# Recognition of a Myb/SANT-like domain by a helical minibinder

The surface covered by the binder is a patchwork of helices, short strands and connecting loops, with hydrophobic and polar residues side by side. It belongs to a Myb/SANT-like domain-containing protein from Triticinae. The binder is a 70-residue miniprotein.

Target sequence: MDKKDKNRVNLTWTPEMDTTLLAVLVEHHNNGDHAQNGWKPHVYNACIKHGKDTCDVDITKENIIGRIKTFDKRYEIITKMLAQSGFGWDWVKNMVSVDSDEVWSRYVEPNKDARAYRNKVVHNWESINTIYSKDHATGASART

Starting binder sequence: QDLFRFFESFNAAFQRFMLLLYRQPGGEAAIRRQLRHYLRNQGQNFSPAQFERIFREFLEFLREQARAEQ

Predicted complex (target, then binder):
Amino acid sequence: MDKKDKNRVNLTWTPEMDTTLLAVLVEHHNNGDHAQNGWKPHVYNACIKHGKDTCDVDITKENIIGRIKTFDKRYEIITKMLAQSGFGWDWVKNMVSVDSDEVWSRYVEPNKDARAYRNKVVHNWESINTIYSKDHATGASART
Amino acid sequence: QDLFRFFESFNAAFQRFMLLLYRQPGGEAAIRRQLRHYLRNQGQNFSPAQFERIFREFLEFLREQARAEQ
Repeated sequence: MDKKDKNRVNLTWTPEMDTTLLAVLVEHHNNGDHAQNGWKPHVYNACIKHGKDTCDVDITKENIIGRIKTFDKRYEIITKMLAQSGFGWDWVKNMVSVDSDEVWSRYVEPNKDARAYRNKVVHNWESINTIYSKDHATGASART
Repeated sequence: QDLFRFFESFNAAFQRFMLLLYRQPGGEAAIRRQLRHYLRNQGQNFSPAQFERIFREFLEFLREQARAEQ
């Protein structure tokens, strides 16, 4: 049966799949294949191939687009937090670090999306930040 | 410098993230904030004057790292 499980896009992304996807995206970002509003078409084909080759999973372009949107939203939420006084990144635990529970509570009240990240391990944060931080800068170094 | 050995001992992913910030407009302010938080998170308690010296040396460290990536 090809019916979906209870998953949002009928696919559960494992850490290995995320690592594989992000490695491909980082490489192509560094080669200049990340356009303003999307990736060049061959990047999706590379993601599909490497997903099969490395993880033995058959993923579709639609699956990849959906996961990229998740990374994009994650980047947006985390970078907004990191811009605040009293927020940083714990590079040992790969999660947000906050000076106090009071700082956290005051921020989360008007920023509900951040609540999920209090104790969320995001071990691929460096890759996500690489892909999306160049979109805020000139991005010239990403083309080598 | 003695501080460069200290900086070299930092988490490698942290160092790469700081290098990305170094290359961005306005990145120094972000580096200052993240370095201060990183050091506090490691239990390092520097006076404001000590931190400012460390921060200036850290920027020089990042400049050397950015040059070495050529």

All structures and effects described here are predictions from a structural model, and none has been verified by experiment. Each candidate is made from the best design so far, called the incumbent, and is compared with it. Replacements are always in the binder, and they are carried forward only when the candidate becomes the new incumbent.

## Helix 2 and the following loop

The first candidate carries Phe14→Ile in helix 2. The starting design has no reliable placement on the target, so no partner can be assigned to Phe14. The replacement is predicted to be deleterious. The candidate cannot be placed reliably either, which leaves no contacts to explain the loss.

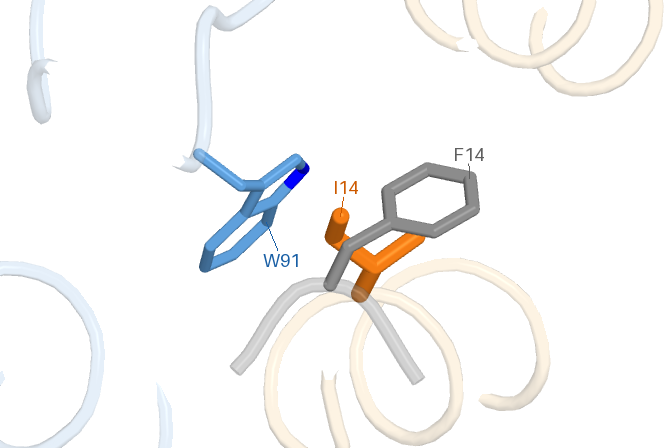
Phe14→Ile, with the old side chain in gray, the new one in orange and target Trp91 in blue. Throughout, dashed lines are the polar contacts of just the one model drawn; some don't hold up in repeat predictions, and the text doesn't count them.

Gln24→Thr alters the loop after helix 2, where the contacts of the glutamine are likewise unknown. The predicted effect is neutral. The binding geometry remains uncertain, and the starting design stays the incumbent.

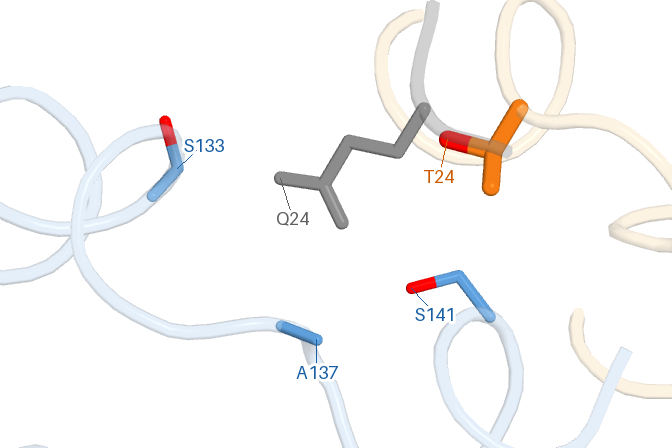
Gln24→Thr, shown with target Ser133, Ala137 and Ser141.

## Helix 3 and the target's helix and strands

Ala30→Met lengthens a small side chain in helix 3 that has no assignable partner. The modelled interaction gets stronger, and this candidate becomes the incumbent. The binder now takes up a well-defined position, with Met30 resting against target Leu82 and Ala83. The long, flexible side chain probably reaches a hydrophobic patch on the target helix that alanine is too short to cover.

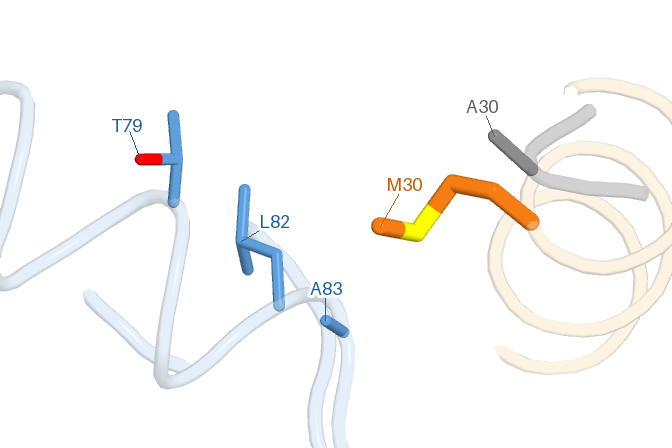
Ala30→Met, shown with target Thr79, Leu82 and Ala83.

Two turns along the helix, His37→Thr replaces a ring that lies against target Phe87, Gly88 and Ser97. This is predicted to destabilize the complex greatly. The model no longer settles on a binding geometry. Glycine leaves the backbone of a strand exposed, and a flat ring may cover such a surface much better than a short, branched side chain can.

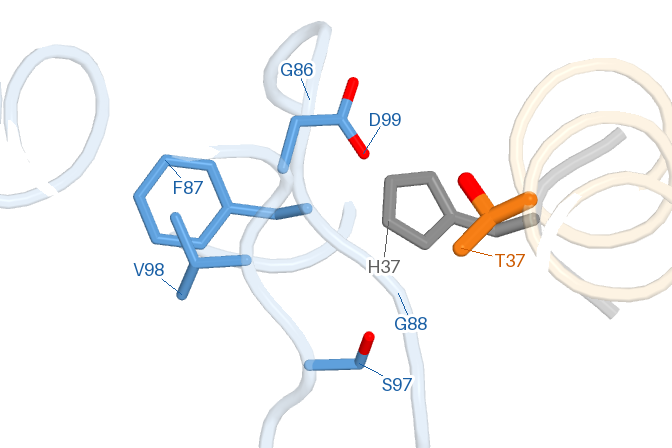
His37→Thr, shown with target Gly86, Phe87, Gly88, Ser97, Val98 and Asp99.

The next candidate combines Asn11→Trp with Gln34→His. In the incumbent, the loop residue Asn11 only grazes target Trp91, while Gln34 hydrogen-bonds to the backbone of target Leu82 and Phe87. The modelled interaction gets much weaker, and the binder loses its defined position. Histidine may be unable to reproduce the glutamine's hydrogen bonds, since backbone partners have little freedom to adjust. Neither replacement is tested alone, however, and the bulky tryptophan could also be responsible.

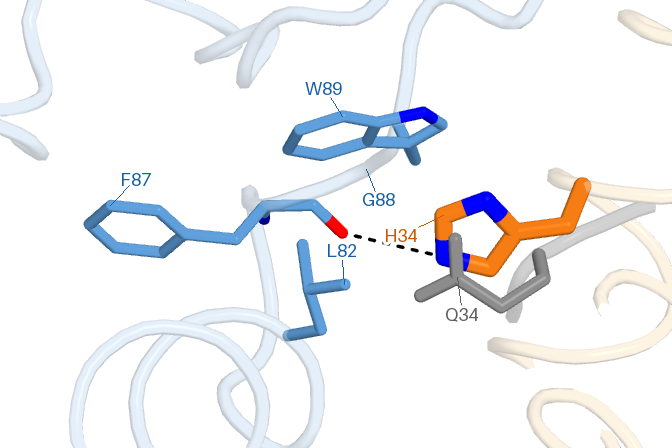
Gln34→His, shown with target Leu82, Phe87, Gly88 and Trp89.

Met30→Ile exchanges one hydrophobic residue for another at the contact with target Leu82 and Ala83. It is predicted to be strongly deleterious, and no dependable placement remains. Hydrophobicity alone appears insufficient here. Isoleucine branches close to the backbone and, like the original alanine, lacks the reach of methionine.

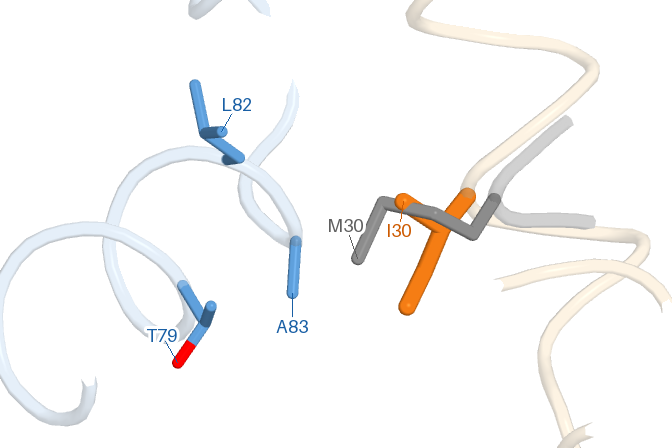
Met30→Ile, shown with target Thr79, Leu82 and Ala83.

## Polar positions around the interface

Asn11→Tyr puts an aromatic ring where the asparagine makes only glancing contact with target Trp91. The modelled interaction is essentially unchanged, so Asn11 stays. Tyr11 does lie against target Trp91 and Val92, and binder Phe17 gains a contact with target Trp125. The contacts do not reveal why this extra packing brings no predicted benefit.

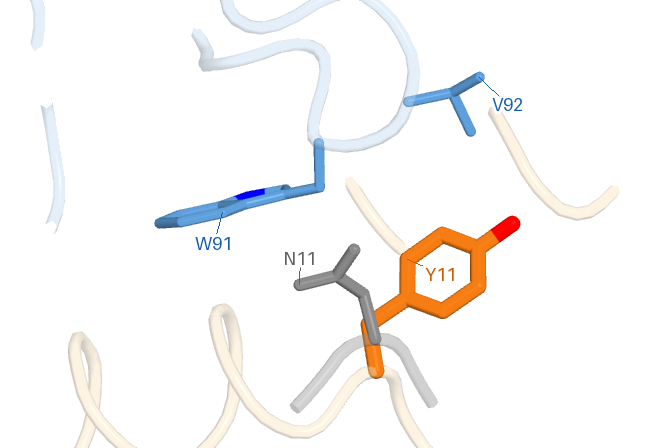
Asn11→Tyr, shown with target Trp91 and Val92.

In helix 3, Arg33→Ser removes a long, charged side chain that hydrogen-bonds to the backbone of target Ala83. The replacement is predicted to stabilize the complex and is carried forward. Ser33 itself only brushes target Leu82, but binder Gln34 now packs against that leucine, and binder Arg16 meets target Glu126. The smaller residue may let the binder settle more closely, repaying the lost hydrogen bond elsewhere.

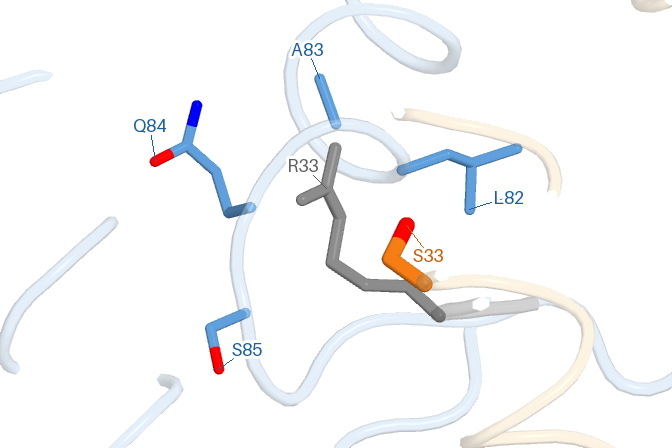
Arg33→Ser, shown with target Leu82, Ala83, Gln84 and Ser85.

Farther along the same helix, Asn41→His replaces a residue that hydrogen-bonds to target Ser97. The change is predicted to be beneficial, and His41 joins Met30 and Ser33 in the incumbent. The histidine makes only marginal contact with target Asp90 and Ser97, and the hydrogen bond is gone. These contacts do not account for the gain.

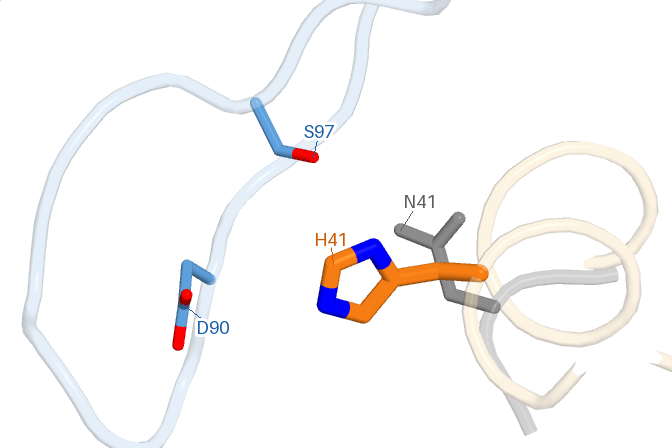
Asn41→His, shown with target Asp90 and Ser97.

## The target's strands and neighbouring loops

His37→Phe replaces imidazole with a nonpolar ring. In the present incumbent, His37 lies against target Phe87, Gly88, Ser97 and Val98, and hydrogen-bonds to target Asp99 and to both the backbone and side chain of target Ser97. The replacement is predicted to be neutral, and the incumbent stands. Phe37 covers target Gly86, Phe87, Gly88 and Ser97, while binder Tyr38 gains a contact with target Trp91. The packing of a flat ring, perhaps helped by that new contact, seems able to make up for the lost hydrogen bonds.

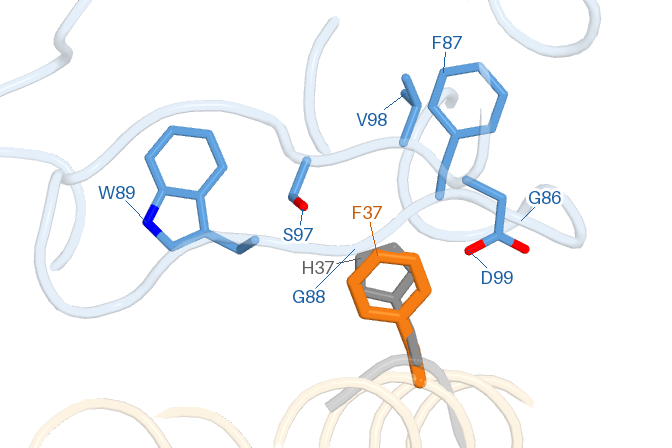
His37→Phe, shown with target Gly86, Phe87, Gly88, Trp89, Ser97, Val98 and Asp99.

Phe14→Val shrinks a helix 2 side chain that, with the binder now placed, rests on target Trp91. The modelled interaction gets weaker. Val14 still touches the tryptophan and binder Pro25 gains a contact with target His136, but binder His37 loses its hydrogen bond to the backbone of target Ser97. A branched aliphatic group probably matches the broad indole less well than a phenyl ring does, which would also fit the earlier result with isoleucine.

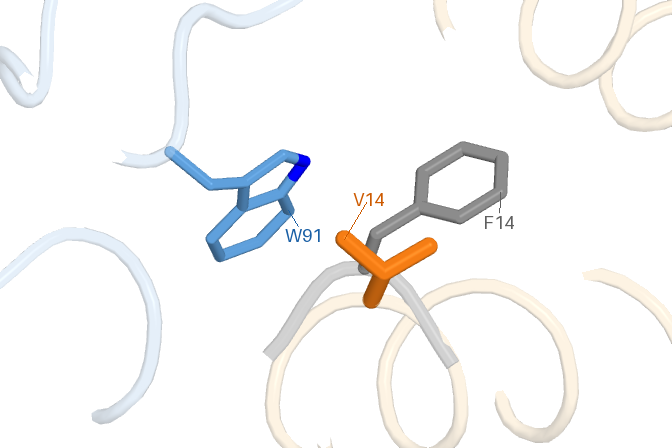
Phe14→Val, shown with target Trp91.

Pro25→Asp changes a loop residue that has no persistent contact with the target. Predicted stability stays about the same, and the proline is retained. Asp25 forms a hydrogen bond through its backbone to target His136. A bond in a loop that is probably exposed may offer little advantage over hydrogen bonding to water.

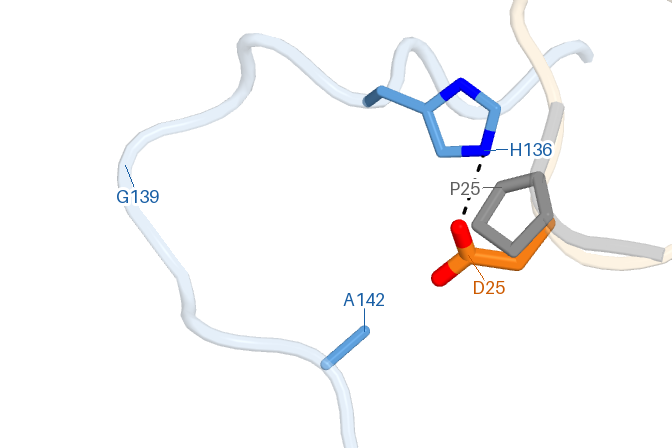
Pro25→Asp, shown with target His136, Gly139 and Ala142.

With His37→Asn, an amide takes the place of the ring that covers target Phe87, Gly88, Ser97 and Val98 and bonds to target Ser97 and Asp99. A large destabilization is predicted. The binder shifts on the target, and Asn37 is left with a hydrogen bond to the backbone of target Phe87. Asparagine can mimic some of the polar chemistry of histidine, so the result suggests that the ring's packing surface is what matters most.

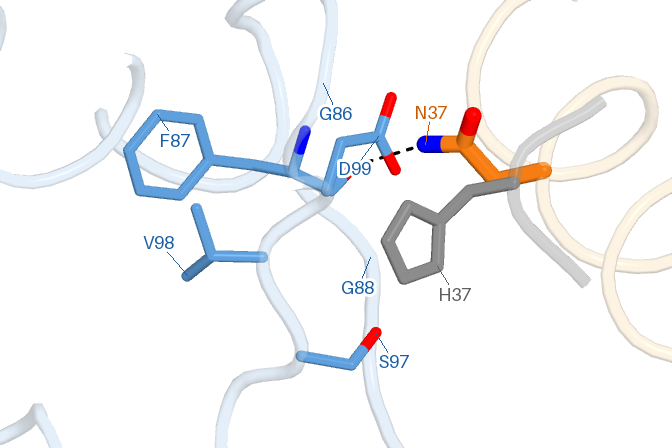
His37→Asn, shown with target Gly86, Phe87, Gly88, Ser97, Val98 and Asp99.

Phe14→Gly removes the side chain that lies on target Trp91. The modelled interaction becomes far weaker. Gly14 scarcely reaches the tryptophan, although new contacts appear elsewhere: binder Asn11 hydrogen-bonds to the backbone of target Trp91, binder Gln24 meets target Lys134, and binder Gln34 meets target Gly88. These apparently cannot offset the lost aromatic packing, and the flexibility of glycine may also loosen helix 2.

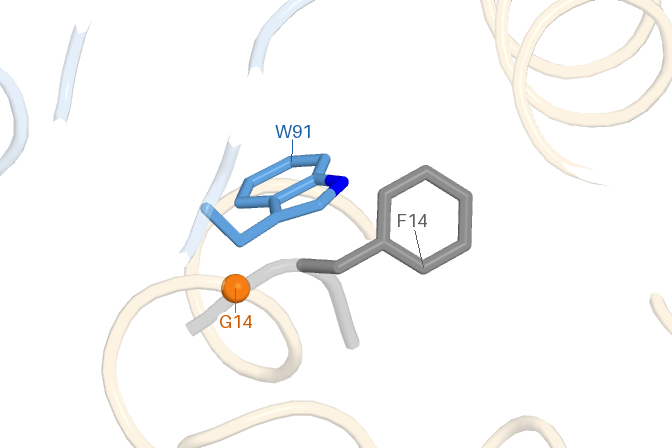
Phe14→Gly, shown with target Trp91.

His37→Arg brings a long, positively charged side chain to the site where histidine covers the target strands and bonds to target Ser97 and Asp99. It is predicted to be severely deleterious, and the binder can no longer be placed with confidence. Although the nearby aspartate offers an opposite charge, arginine is probably too long and flexible to stand in for a compact ring.

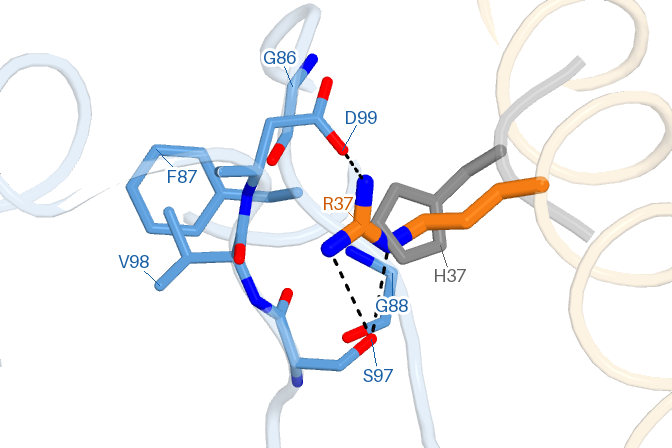
His37→Arg, shown with target Gly86, Phe87, Gly88, Ser97, Val98 and Asp99.

## The two helices around target Trp91

Ala13→His enlarges a helix 2 residue that sits against target Trp91. The outcome is predicted to be neutral, so Ala13 remains. His13 keeps the tryptophan contact and both touches and hydrogen-bonds to target Glu126, but binder Met30 loses its contact with target Leu82. A gain on one helix may be cancelled by a loss on the other.

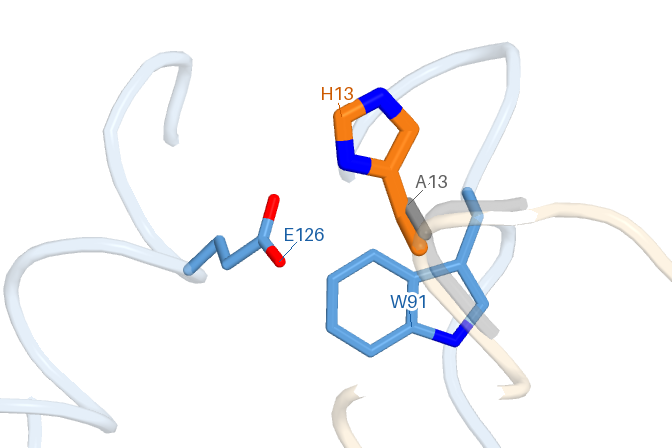
Ala13→His, shown with target Trp91 and Glu126.

Another candidate pairs Phe17→Tyr with His37→Phe. Phe17 lies against target Leu82, Trp91 and Asn129, and His37 makes its packing contacts and hydrogen bonds around the target strands. Together the replacements are predicted to stabilize the complex, and both enter the incumbent.

Tyr17 keeps the same partners, and Phe37 covers target Gly86, Phe87, Gly88 and Ser97. In addition, binder Tyr38 reaches target Trp91, and binder His41 hydrogen-bonds to target Asp99, a former partner of His37. Because His37→Phe alone is neutral in the same background, the gain seems to require Tyr17. Whether the tyrosine would help without Phe37 is untested, and no hydrogen bond from its hydroxyl to the target is seen.

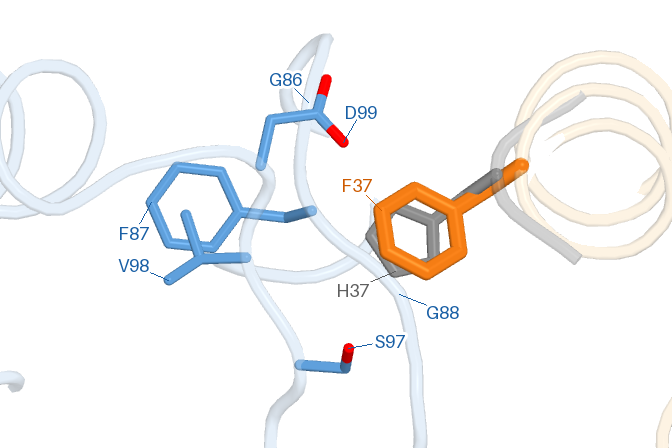
His37→Phe, shown with target Gly86, Phe87, Gly88, Ser97, Val98 and Asp99.

Phe14→Tyr adds a hydroxyl to another ring resting on target Trp91. The modelled interaction gets weaker, and Phe14 is kept. Tyr14 still contacts the tryptophan, but binder Asn11 and Tyr38 both lose their packing against it. The hydroxyl may crowd this cluster or be costly to bury within it.

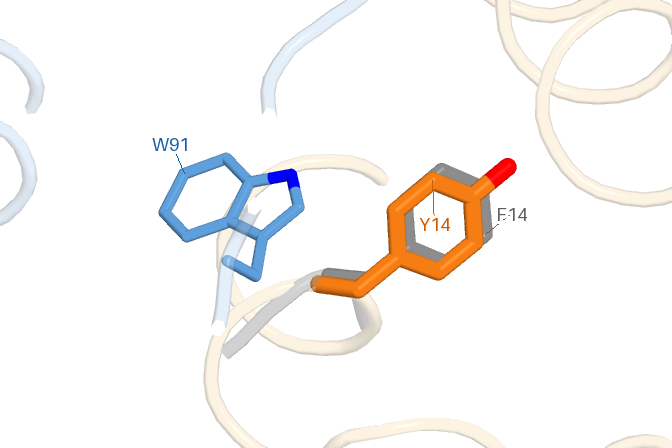
Phe14→Tyr, shown with target Trp91.

## The interface as a whole

The best design carries Phe17→Tyr, Ala30→Met, Arg33→Ser, His37→Phe and Asn41→His. Its modelled interaction is far stronger than that of the starting design, and its interface is predicted with confidence.

Final binder sequence: QDLFRFFESFNAAFQRYMLLLYRQPGGEAMIRSQLRFYLRHQGQNFSPAQFERIFREFLEFLREQARAEQ

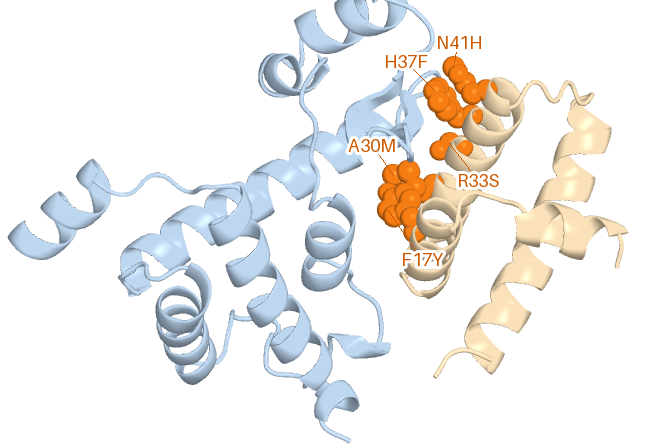
The whole final complex, with the target in pale blue, the binder in pale orange and the side chains that differ from the start as orange spheres.

The predictions favor a binder that surrounds target Trp91, here with Asn11, Ala13, Phe14, Tyr17 and Tyr38. Binder position 14 does best with phenylalanine: isoleucine, valine and tyrosine are all predicted to weaken binding, and glycine much more so. Tyrosine is favored at position 17, at least alongside Phe37.

On helix 3, the predictions favor a long, unbranched hydrophobic residue, methionine, at position 30 against target Leu82 and Ala83. Position 37 needs a flat aromatic ring, histidine or phenylalanine, over target Phe87, Gly88 and Ser97. Serine is preferred to arginine at position 33, and histidine to asparagine at position 41. Gln34 seems worth keeping for its hydrogen bonds to the target backbone, although its contribution is not isolated.

Around this core, binder Arg16 forms a salt bridge with target Glu126, binder Leu20 lies against target Asn129 and Ser133, and binder Arg40 forms a salt bridge with target Asp99. None of these positions is varied, so their importance is unknown. Added contacts at binder positions 11, 13 and 25 bring no predicted gain. The changes most clearly to avoid are removing the side chain at position 14, using the shorter, branched isoleucine at position 30, and giving up the ring at position 37, even for a side chain that offers hydrogen bonds or a complementary charge.